# Substitutions in an antibody Fv against a PemK/MazF family toxin

The surface covered by the binder combined β-strands with short helical stretches and adjoining loops, and mixed nonpolar side chains with charged ones. It belonged to a PemK/MazF family toxin from an actinomycete type II toxin-antitoxin system.

Target sequence: MRRGELWLYHPHGSSPPRTVVLISSDGINESPRPWLIAAELLEQDPQDILAVPLGSLGWVHAGNIGRIYRGWLAERVDEADAETMDRLDTALRAAMDL

Starting Fv: VH: EVQLVQSGAEVKKPGASVKVSCKASGYTFTDYLMHWVRQAPGQGLEWIGGIEPQYGEPFYRRKFQGRVTMTADTSTSTVYMELSSLRSEDTAVYYCARQEKRRLYLGYWGQGTLVTVSS VL: DVQVTQSPSSLSASVGDRVTITCRSSESYTFLGDKNTLSWYLHKPGKAPQLLIYEASNRASGVPDRFSGSGSGTDFTLTISSLQPEDFATYYCQQMDIDSGTFGQGTKVEIK

Predicted complex (target, then binder):
Amino acid sequence: MRRGELWLYHPHGSSPPRTVVLISSDGINESPRPWLIAAELLEQDPQDILAVPLGSLGWVHAGNIGRIYRGWLAERVDEADAETMDRLDTALRAAMDL
Amino acid sequence: EVQLVQSGAEVKKPGASVKVSCKASGYTFTDYLMHWVRQAPGQGLEWIGGIEPQYGEPFYRRKFQGRVTMTADTSTSTVYMELSSLRSEDTAVYYCARQEKRRLYLGYWGQGTLVTVSS
Amino acid sequence: DVQVTQSPSSLSASVGDRVTITCRSSESYTFLGDKNTLSWYLHKPGKAPQLLIYEASNRASGVPDRFSGSGSGTDFTLTISSLQPEDFATYYCQQMDIDSGTFGQGTKVEIK
């Protein structure tokens, strides 16, 4: 699992799966820890200055991030390109005043 | 084959300390967190804390903070739990248990170590 | 702090009975609707605890089909569909997070 990968996230068989973008560092992602940090992939433009388009895949809002449990990552479905990740990084820094 | 083999039973007086060992085999020791859980006579399971062996970074239940020390020796694949200022209420069977890699459950358990605290 | 309340504290049942044990967690709010990762353990006198169910509903390797787990959020259930003589034991639920591992108080199942 690497930063920028898009994964199906399915906490239980009864809930519809969601798509997430992995945003935690590769150091965290490669560790034995049970969690990652991710952002939800949105189907509609949130129309906010912290929104980042992911080409035709959807949008990510840099303020809508959180800890997720690795055990519920089902399958890797795509990967954001470097330019997209640069824009997301800029939005994340802005959201956290870094 | 995953095995967790604990040190033998201990009898201690109140105010003493005890150090229990848990030797791991059959897997890459530093890839898994190790936990300690106890059961006093007539009581349920009580989580004490755990340790990440790669960095030696422990985390303790608040109740035990200040009395418990957990360490890991990667050269022998062994985790230790030391409990100080023993009281009669600390009489219990102490288990080590391996947290499954990147998961939130305890898949493998040691055989247990009886610690008896008596005057 | 997470509190985990288990019910009943004990029960008595006959071979072949359906047994239900419940566990309630004090915390339910999570990002993306994540559910608590509750697990179930069996513990017999003189033996180490044994994992039965992980991630609310998955049976551990070698665990018979009569054991099932369900639930999400704050409410979880362990079901034994047809109790066998070897199932007399104390059952514990556990909720773990990155720095905690709270157990329920246990349910003792006695076979008549």

Binder residues carry the label VH or VL, and numbering runs sequentially along each chain, without an antibody scheme. All structures and outcomes were predictions, and binding was never measured.

## VH R102→F + VL F31→Y + VL T37→A

The starting Fv had no reliable pose, so the contacts of these CDR-H3 and CDR-L1 residues were unknown. The mutant was disfavored by the calculation. It too lacked a dependable pose, leaving the result unexplained.

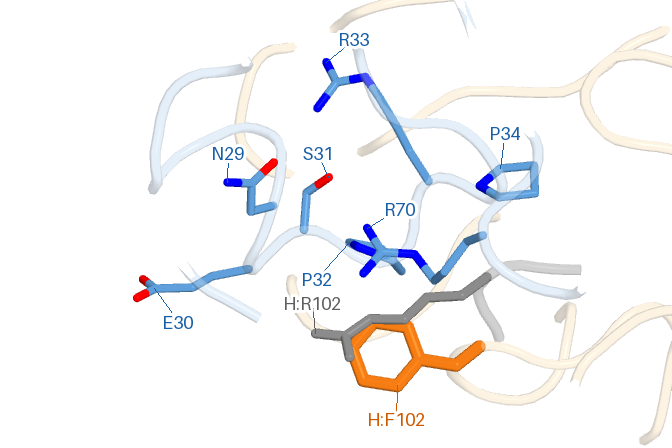
VH R102→F near target P32 and R70, with the old side chain gray, the new one orange and target residues blue. Each close-up shows one of several predicted models, with close polar atoms joined by dashes; some don't hold up in repeat predictions, and the text doesn't count them.

## VL F31→L + VL E55→D

A CDR-L1 ring became aliphatic and a CDR-L2 acid was shortened, neither having known contacts. The predicted effect was negative. No trustworthy pose emerged to suggest why.

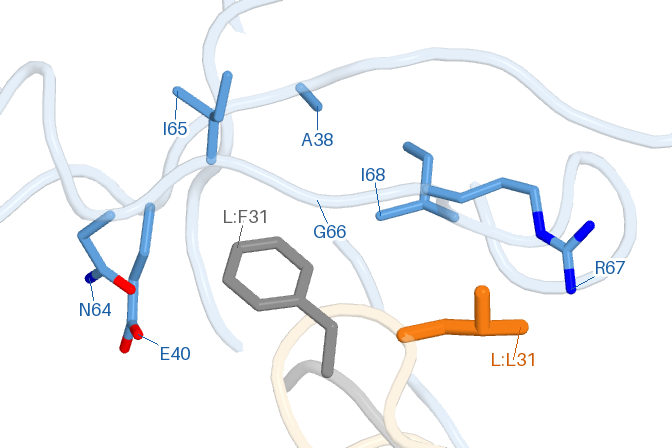
VL F31→L near target N64, I65 and G66.

## VH E52→D + VH K101→R

These substitutions preserved charge in CDR-H2 and CDR-H3, again at residues with unknown contacts. The mutant was about level by the score and its placement remained uncertain, so the start stayed the working design.

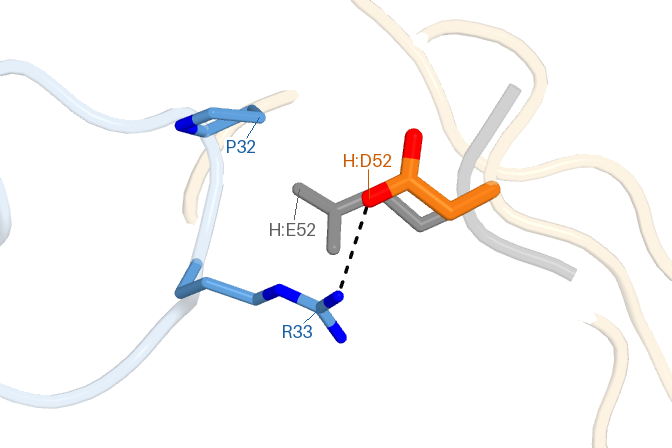
VH E52→D near target P32 and R33.

## VH K101→Y + VL K35→I

Lysines without assignable contacts gave way to an aromatic residue in CDR-H3 and a branched nonpolar one in CDR-L1. By the model, this mutant was more likely to bind, and it became the working design.

A defined pose appeared. VH Y101 lay against target P32, while VL I35 met target Y69 and made a backbone hydrogen bond to target W72. Uncharged side chains probably suited these ring surfaces, though neither substitution was tested alone.

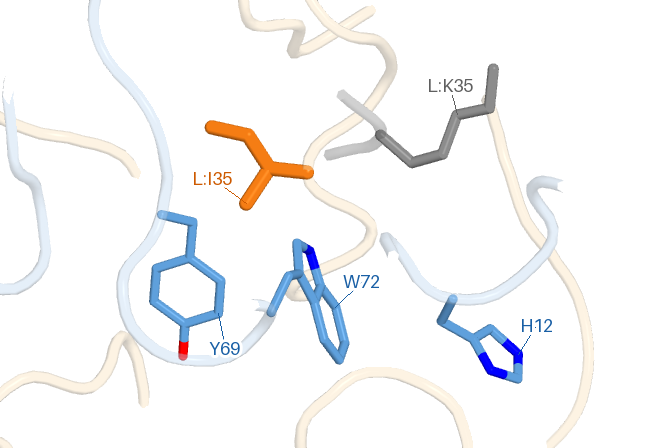
VL K35→I near target H12, Y69 and W72.

## VH L33→R + VL I35→T

VH L33 in CDR-H1 had grazed target P32, and VL I35 had contacted target Y69 and W72. The pair proved inferior by the score, and the pose became uncertain again. Either a bulky charge beside the proline or reduced nonpolar surface against the tyrosine could have been responsible.

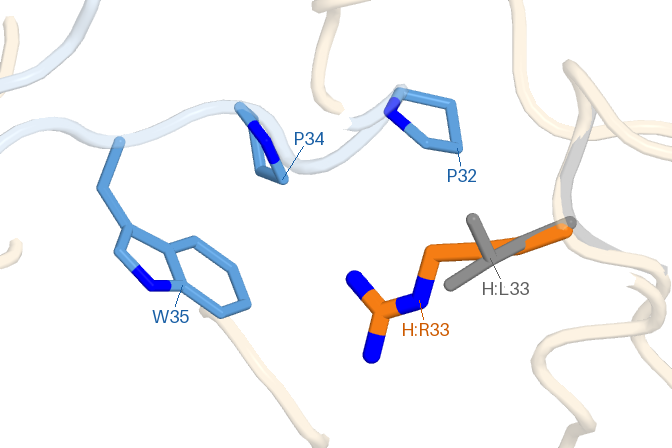
VH L33→R, laid onto the earlier design's pose, near target P32, P34 and W35.

## VH E52→Q + VH R103→Q + VL T37→V

The old residues had rested against target R33, G71 and Y69, respectively. The calculation disfavored the mutant.

VH Q103 hydrogen-bonded to target Y69, which VL V37 also touched. However, VH Q52 only brushed target P32, and VL E55 left target W72. The new bond apparently did not repay the lost packing.

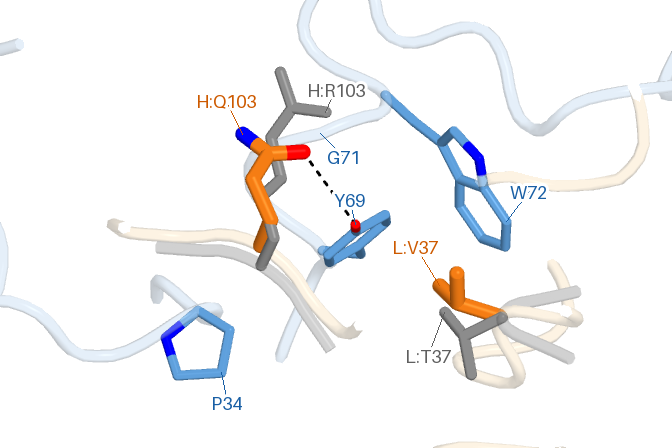
VH R103→Q and VL T37→V near target Y69, G71 and W72.

## VL L32→F + VL T37→V

In CDR-L1, VL L32 had touched target Y9, R18 and E40, and VL T37 had touched target Y69. The predicted effect was large and positive, and both substitutions entered the working design.

VL F32 settled onto the target strands at V20, A38, A39, E40, I65, G66 and I68, partly taking over ground that VL F31 vacated. VL V37 contacted target Y69 and W72, while VL L38 and framework VL F76 engaged target H12. The broad ring probably fitted this largely nonpolar patch better than leucine. Valine had not rescued the previous mutant, but may have contributed here.

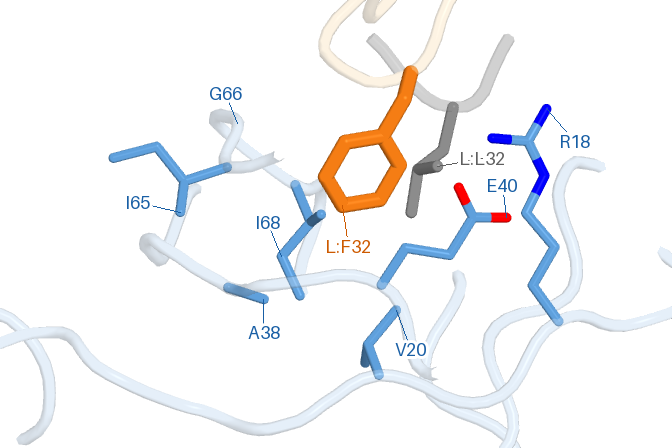
VL L32→F near target V20, A38, I65 and I68.

## VL Y29→F + VL E55→Y

VL Y29 had leaned on target P11 and W72, while VL E55 had hydrogen-bonded to target Y69 and packed against it and G71. The mutant was far less likely to bind, by the model, and had no reliable pose. A ring may have been too bulky for the glutamate's site, although the hydroxyl removed from VL Y29 could also have mattered.

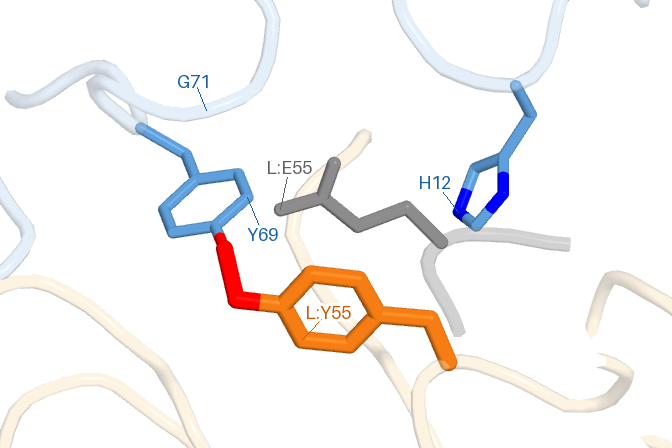
VL E55→Y near target H12, Y69 and G71.

## VL F32→L + VL V37→G

VL F32 had covered the strand patch, and VL V37 had adjoined target Y69 and W72. Shrinking both was strongly disfavored by the calculation.

The pose shifted, with VL L32 touching target Y9 and E40, VL F31 returning to the strands and VL G37 holding no lasting contact. Lost nonpolar bulk and a more flexible loop were plausible causes.

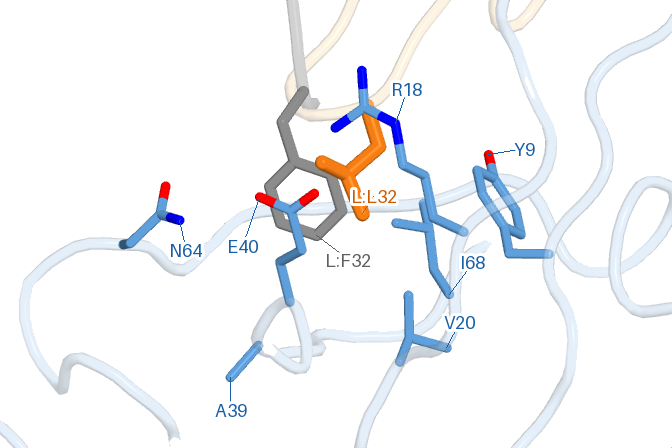
VL F32→L near target Y9, V20 and E40.

## VH R103→Y + VL E55→D

Both old residues had touched target G71, and VL E55 had hydrogen-bonded to target Y69. By the score, the mutant was far inferior.

VH Y103 lay against target Y69 and G71, while VL D55 bonded to target W72 instead. VL L38 also lost its backbone bond to target H12. The shorter acid may have failed to reach its former partner, or the new ring may have displaced it.

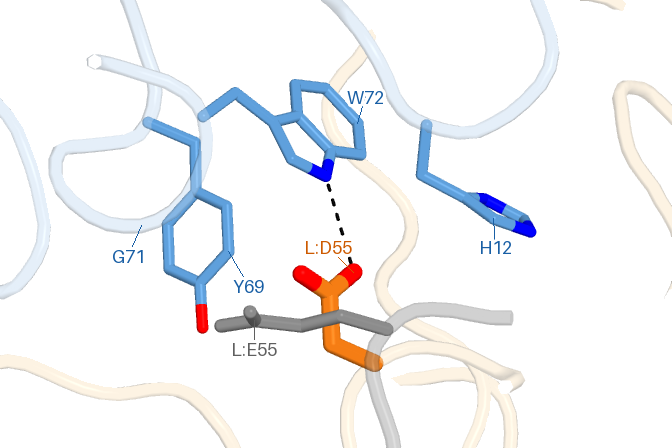
VL E55→D near target Y69, G71 and W72.

## VH E52→D + VH Q54→K + VL F31→E

None of these CDR-H2 and CDR-L1 residues had a persistent target contact in the working design. The calculation favored the mutant, and all three substitutions were carried forward.

The VH positions stayed clear of the target, VL E31 lightly touched target R18, and VL N36 gained a backbone hydrogen bond to target H12. Exchanging an idle ring for an acid near arginine may have helped, but such sparse contacts explained little.

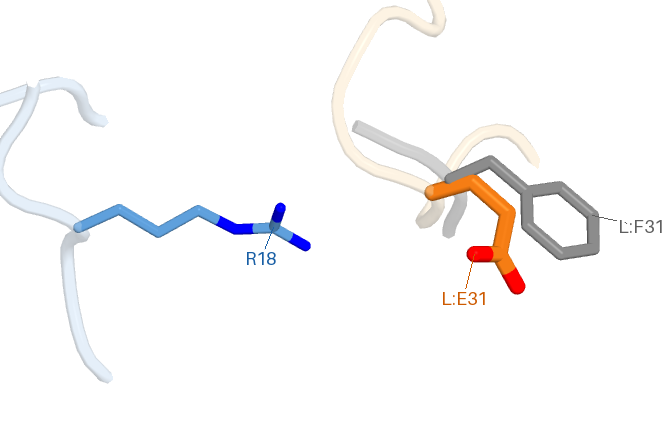
VL F31→E near target R18.

## VH Y105→V + VL I35→D

VH Y105 in CDR-H3 had skimmed target Y69, while VL I35 had nestled against target R67, I68 and Y69. The predicted effect was strongly negative.

VH V105 lost contact, and VL D35 only grazed target R67, Y69 and W72. Despite the nearby arginine, this site probably needed nonpolar packing, since stripping water from a carboxylate is costly.

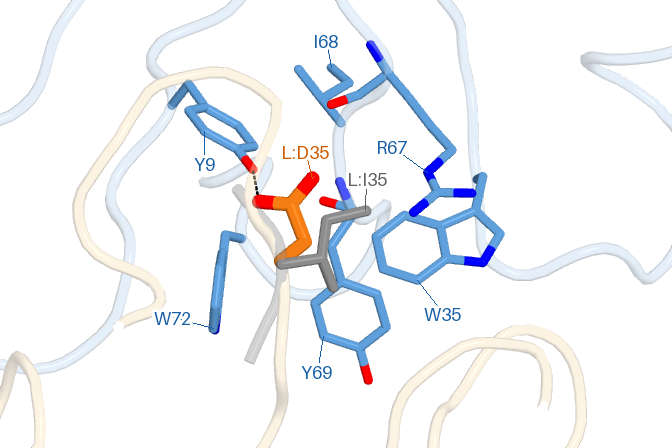
VL I35→D near target R67, I68 and Y69.

## VH Y101→R + VL N36→D + VL L38→Y

VH Y101 had rested on target P32, and both VL residues had made backbone hydrogen bonds to target H12. The mutant was about as likely to bind, by the model, and was not adopted.

VH R101 still packed against the proline, suggesting that a ring was unnecessary there. Both bonds to the histidine disappeared, so they were either dispensable or compensated.

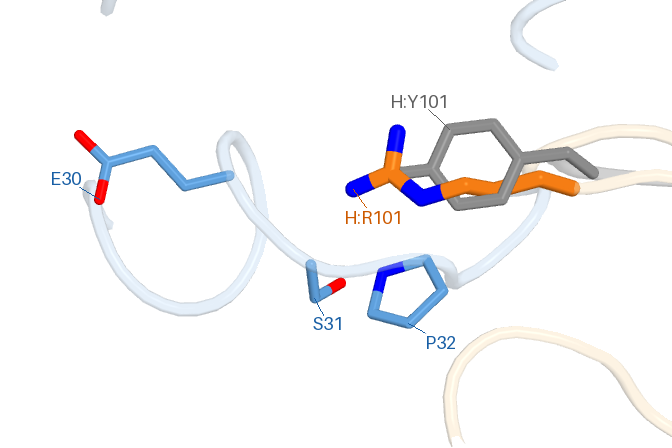
VH Y101→R near target E30, S31 and P32.

## VL I35→M + VL I98→Y

VL I35 had contacted target R67, I68 and Y69, and VL I98 in CDR-L3 had contacted target W35 and R67. This mutant was inferior by the score.

VL M35 reached target W35 and W72 but left I68, while VL Y98 kept only target R67. Backbone bonds to target R18 and H12 were also lost. The compact isoleucines probably fitted these neighboring sites better than longer side chains.

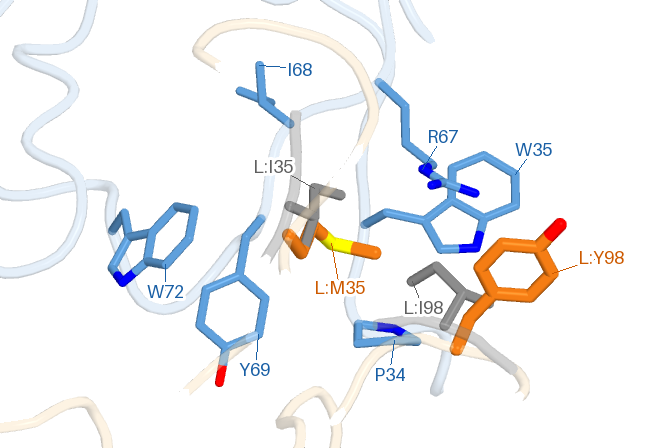
VL I35→M and VL I98→Y near target W35, R67 and I68.

## VL F32→L + VL I35→V

VL F32 had spanned the strand patch, with VL I35 alongside on target R67, I68 and Y69. The model rated the mutant less likely to bind.

VL L32 lost target R18, V20, A38 and E40, and VL V35 lost target R67. A new backbone hydrogen bond between VL G33 and target R67 apparently could not offset the thinner packing.

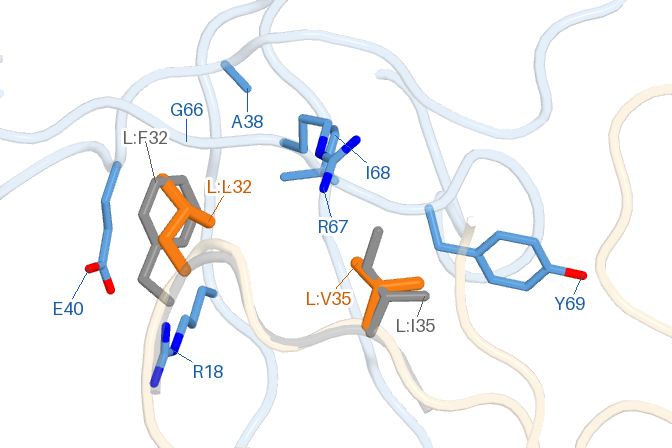
VL F32→L and VL I35→V near target A38, R67 and I68.

## VL N36→Y + VL I98→T

VL N36 had made a backbone bond to target H12, and VL I98 had lain against target W35 and R67. The predicted effect was roughly neutral, and the working design stood.

Both new residues made only glancing contacts. VL Y29, however, gained packing against target P11 and W72 and a hydrogen bond to the backbone of target H12, which may have balanced the losses.

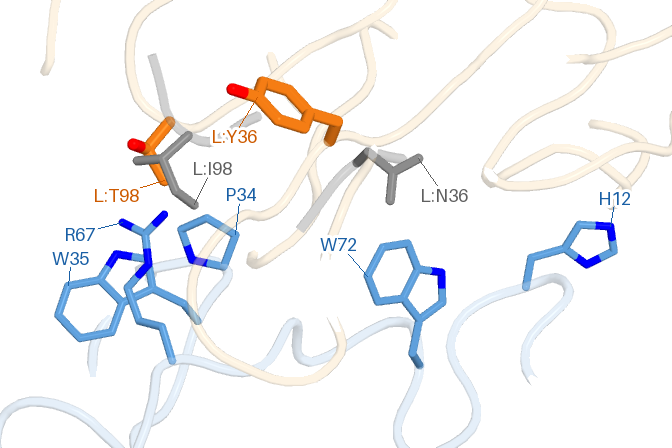
VL N36→Y and VL I98→T near target H12, W35 and R67.

## The resulting design and the target's preferences

The best design was the mutant that added VH E52→D + VH Q54→K + VL F31→E to the earlier VH K101→Y + VL K35→I and VL L32→F + VL T37→V. It was far superior to the start by the score, with a confidently predicted interface.

Final Fv: VH: EVQLVQSGAEVKKPGASVKVSCKASGYTFTDYLMHWVRQAPGQGLEWIGGIDPKYGEPFYRRKFQGRVTMTADTSTSTVYMELSSLRSEDTAVYYCARQEYRRLYLGYWGQGTLVTVSS VL: DVQVTQSPSSLSASVGDRVTITCRSSESYTEFGDINVLSWYLHKPGKAPQLLIYEASNRASGVPDRFSGSGSGTDFTLTISSLQPEDFATYYCQQMDIDSGTFGQGTKVEIK

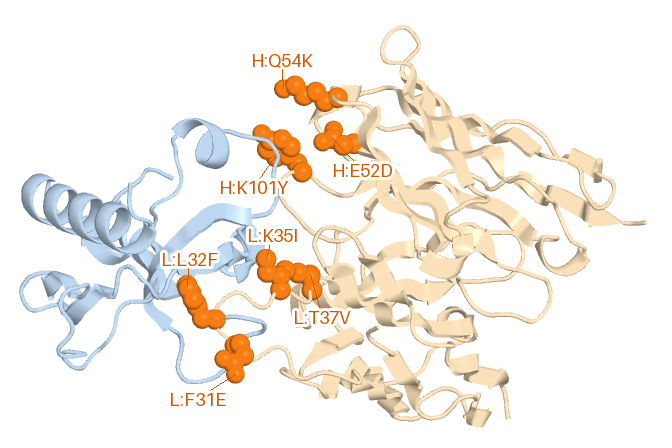
The whole final complex, with the target pale blue, the binder pale orange and side chains that differ from the start as orange spheres.

The predictions favored a CDR-L1 with well-fitted nonpolar side chains: phenylalanine at VL 32 on the strand patch, isoleucine at VL 35 against target R67 to Y69, and valine at VL 37 against target Y69 and W72. They also favored glutamate at VL 55, hydrogen-bonded to target Y69. CDR-H3 supplied much of the remaining interface, with VH Y101 and R102 on target P32, VH R103 on target G71 and VH L104 on target P34 and Y69. VH R102 also bonded to the backbone of target E30 and S31, despite the like charge of target R70 nearby.

VH 101 and VL 36, 38 and 98 tolerated some change. The calculations argued against shrinking VL 32, placing glycine at VL 37, making VL 35 polar, shorter or longer, and exchanging VL E55 for aspartate or tyrosine. Because every mutant combined substitutions, each of these single-position preferences remained an inference.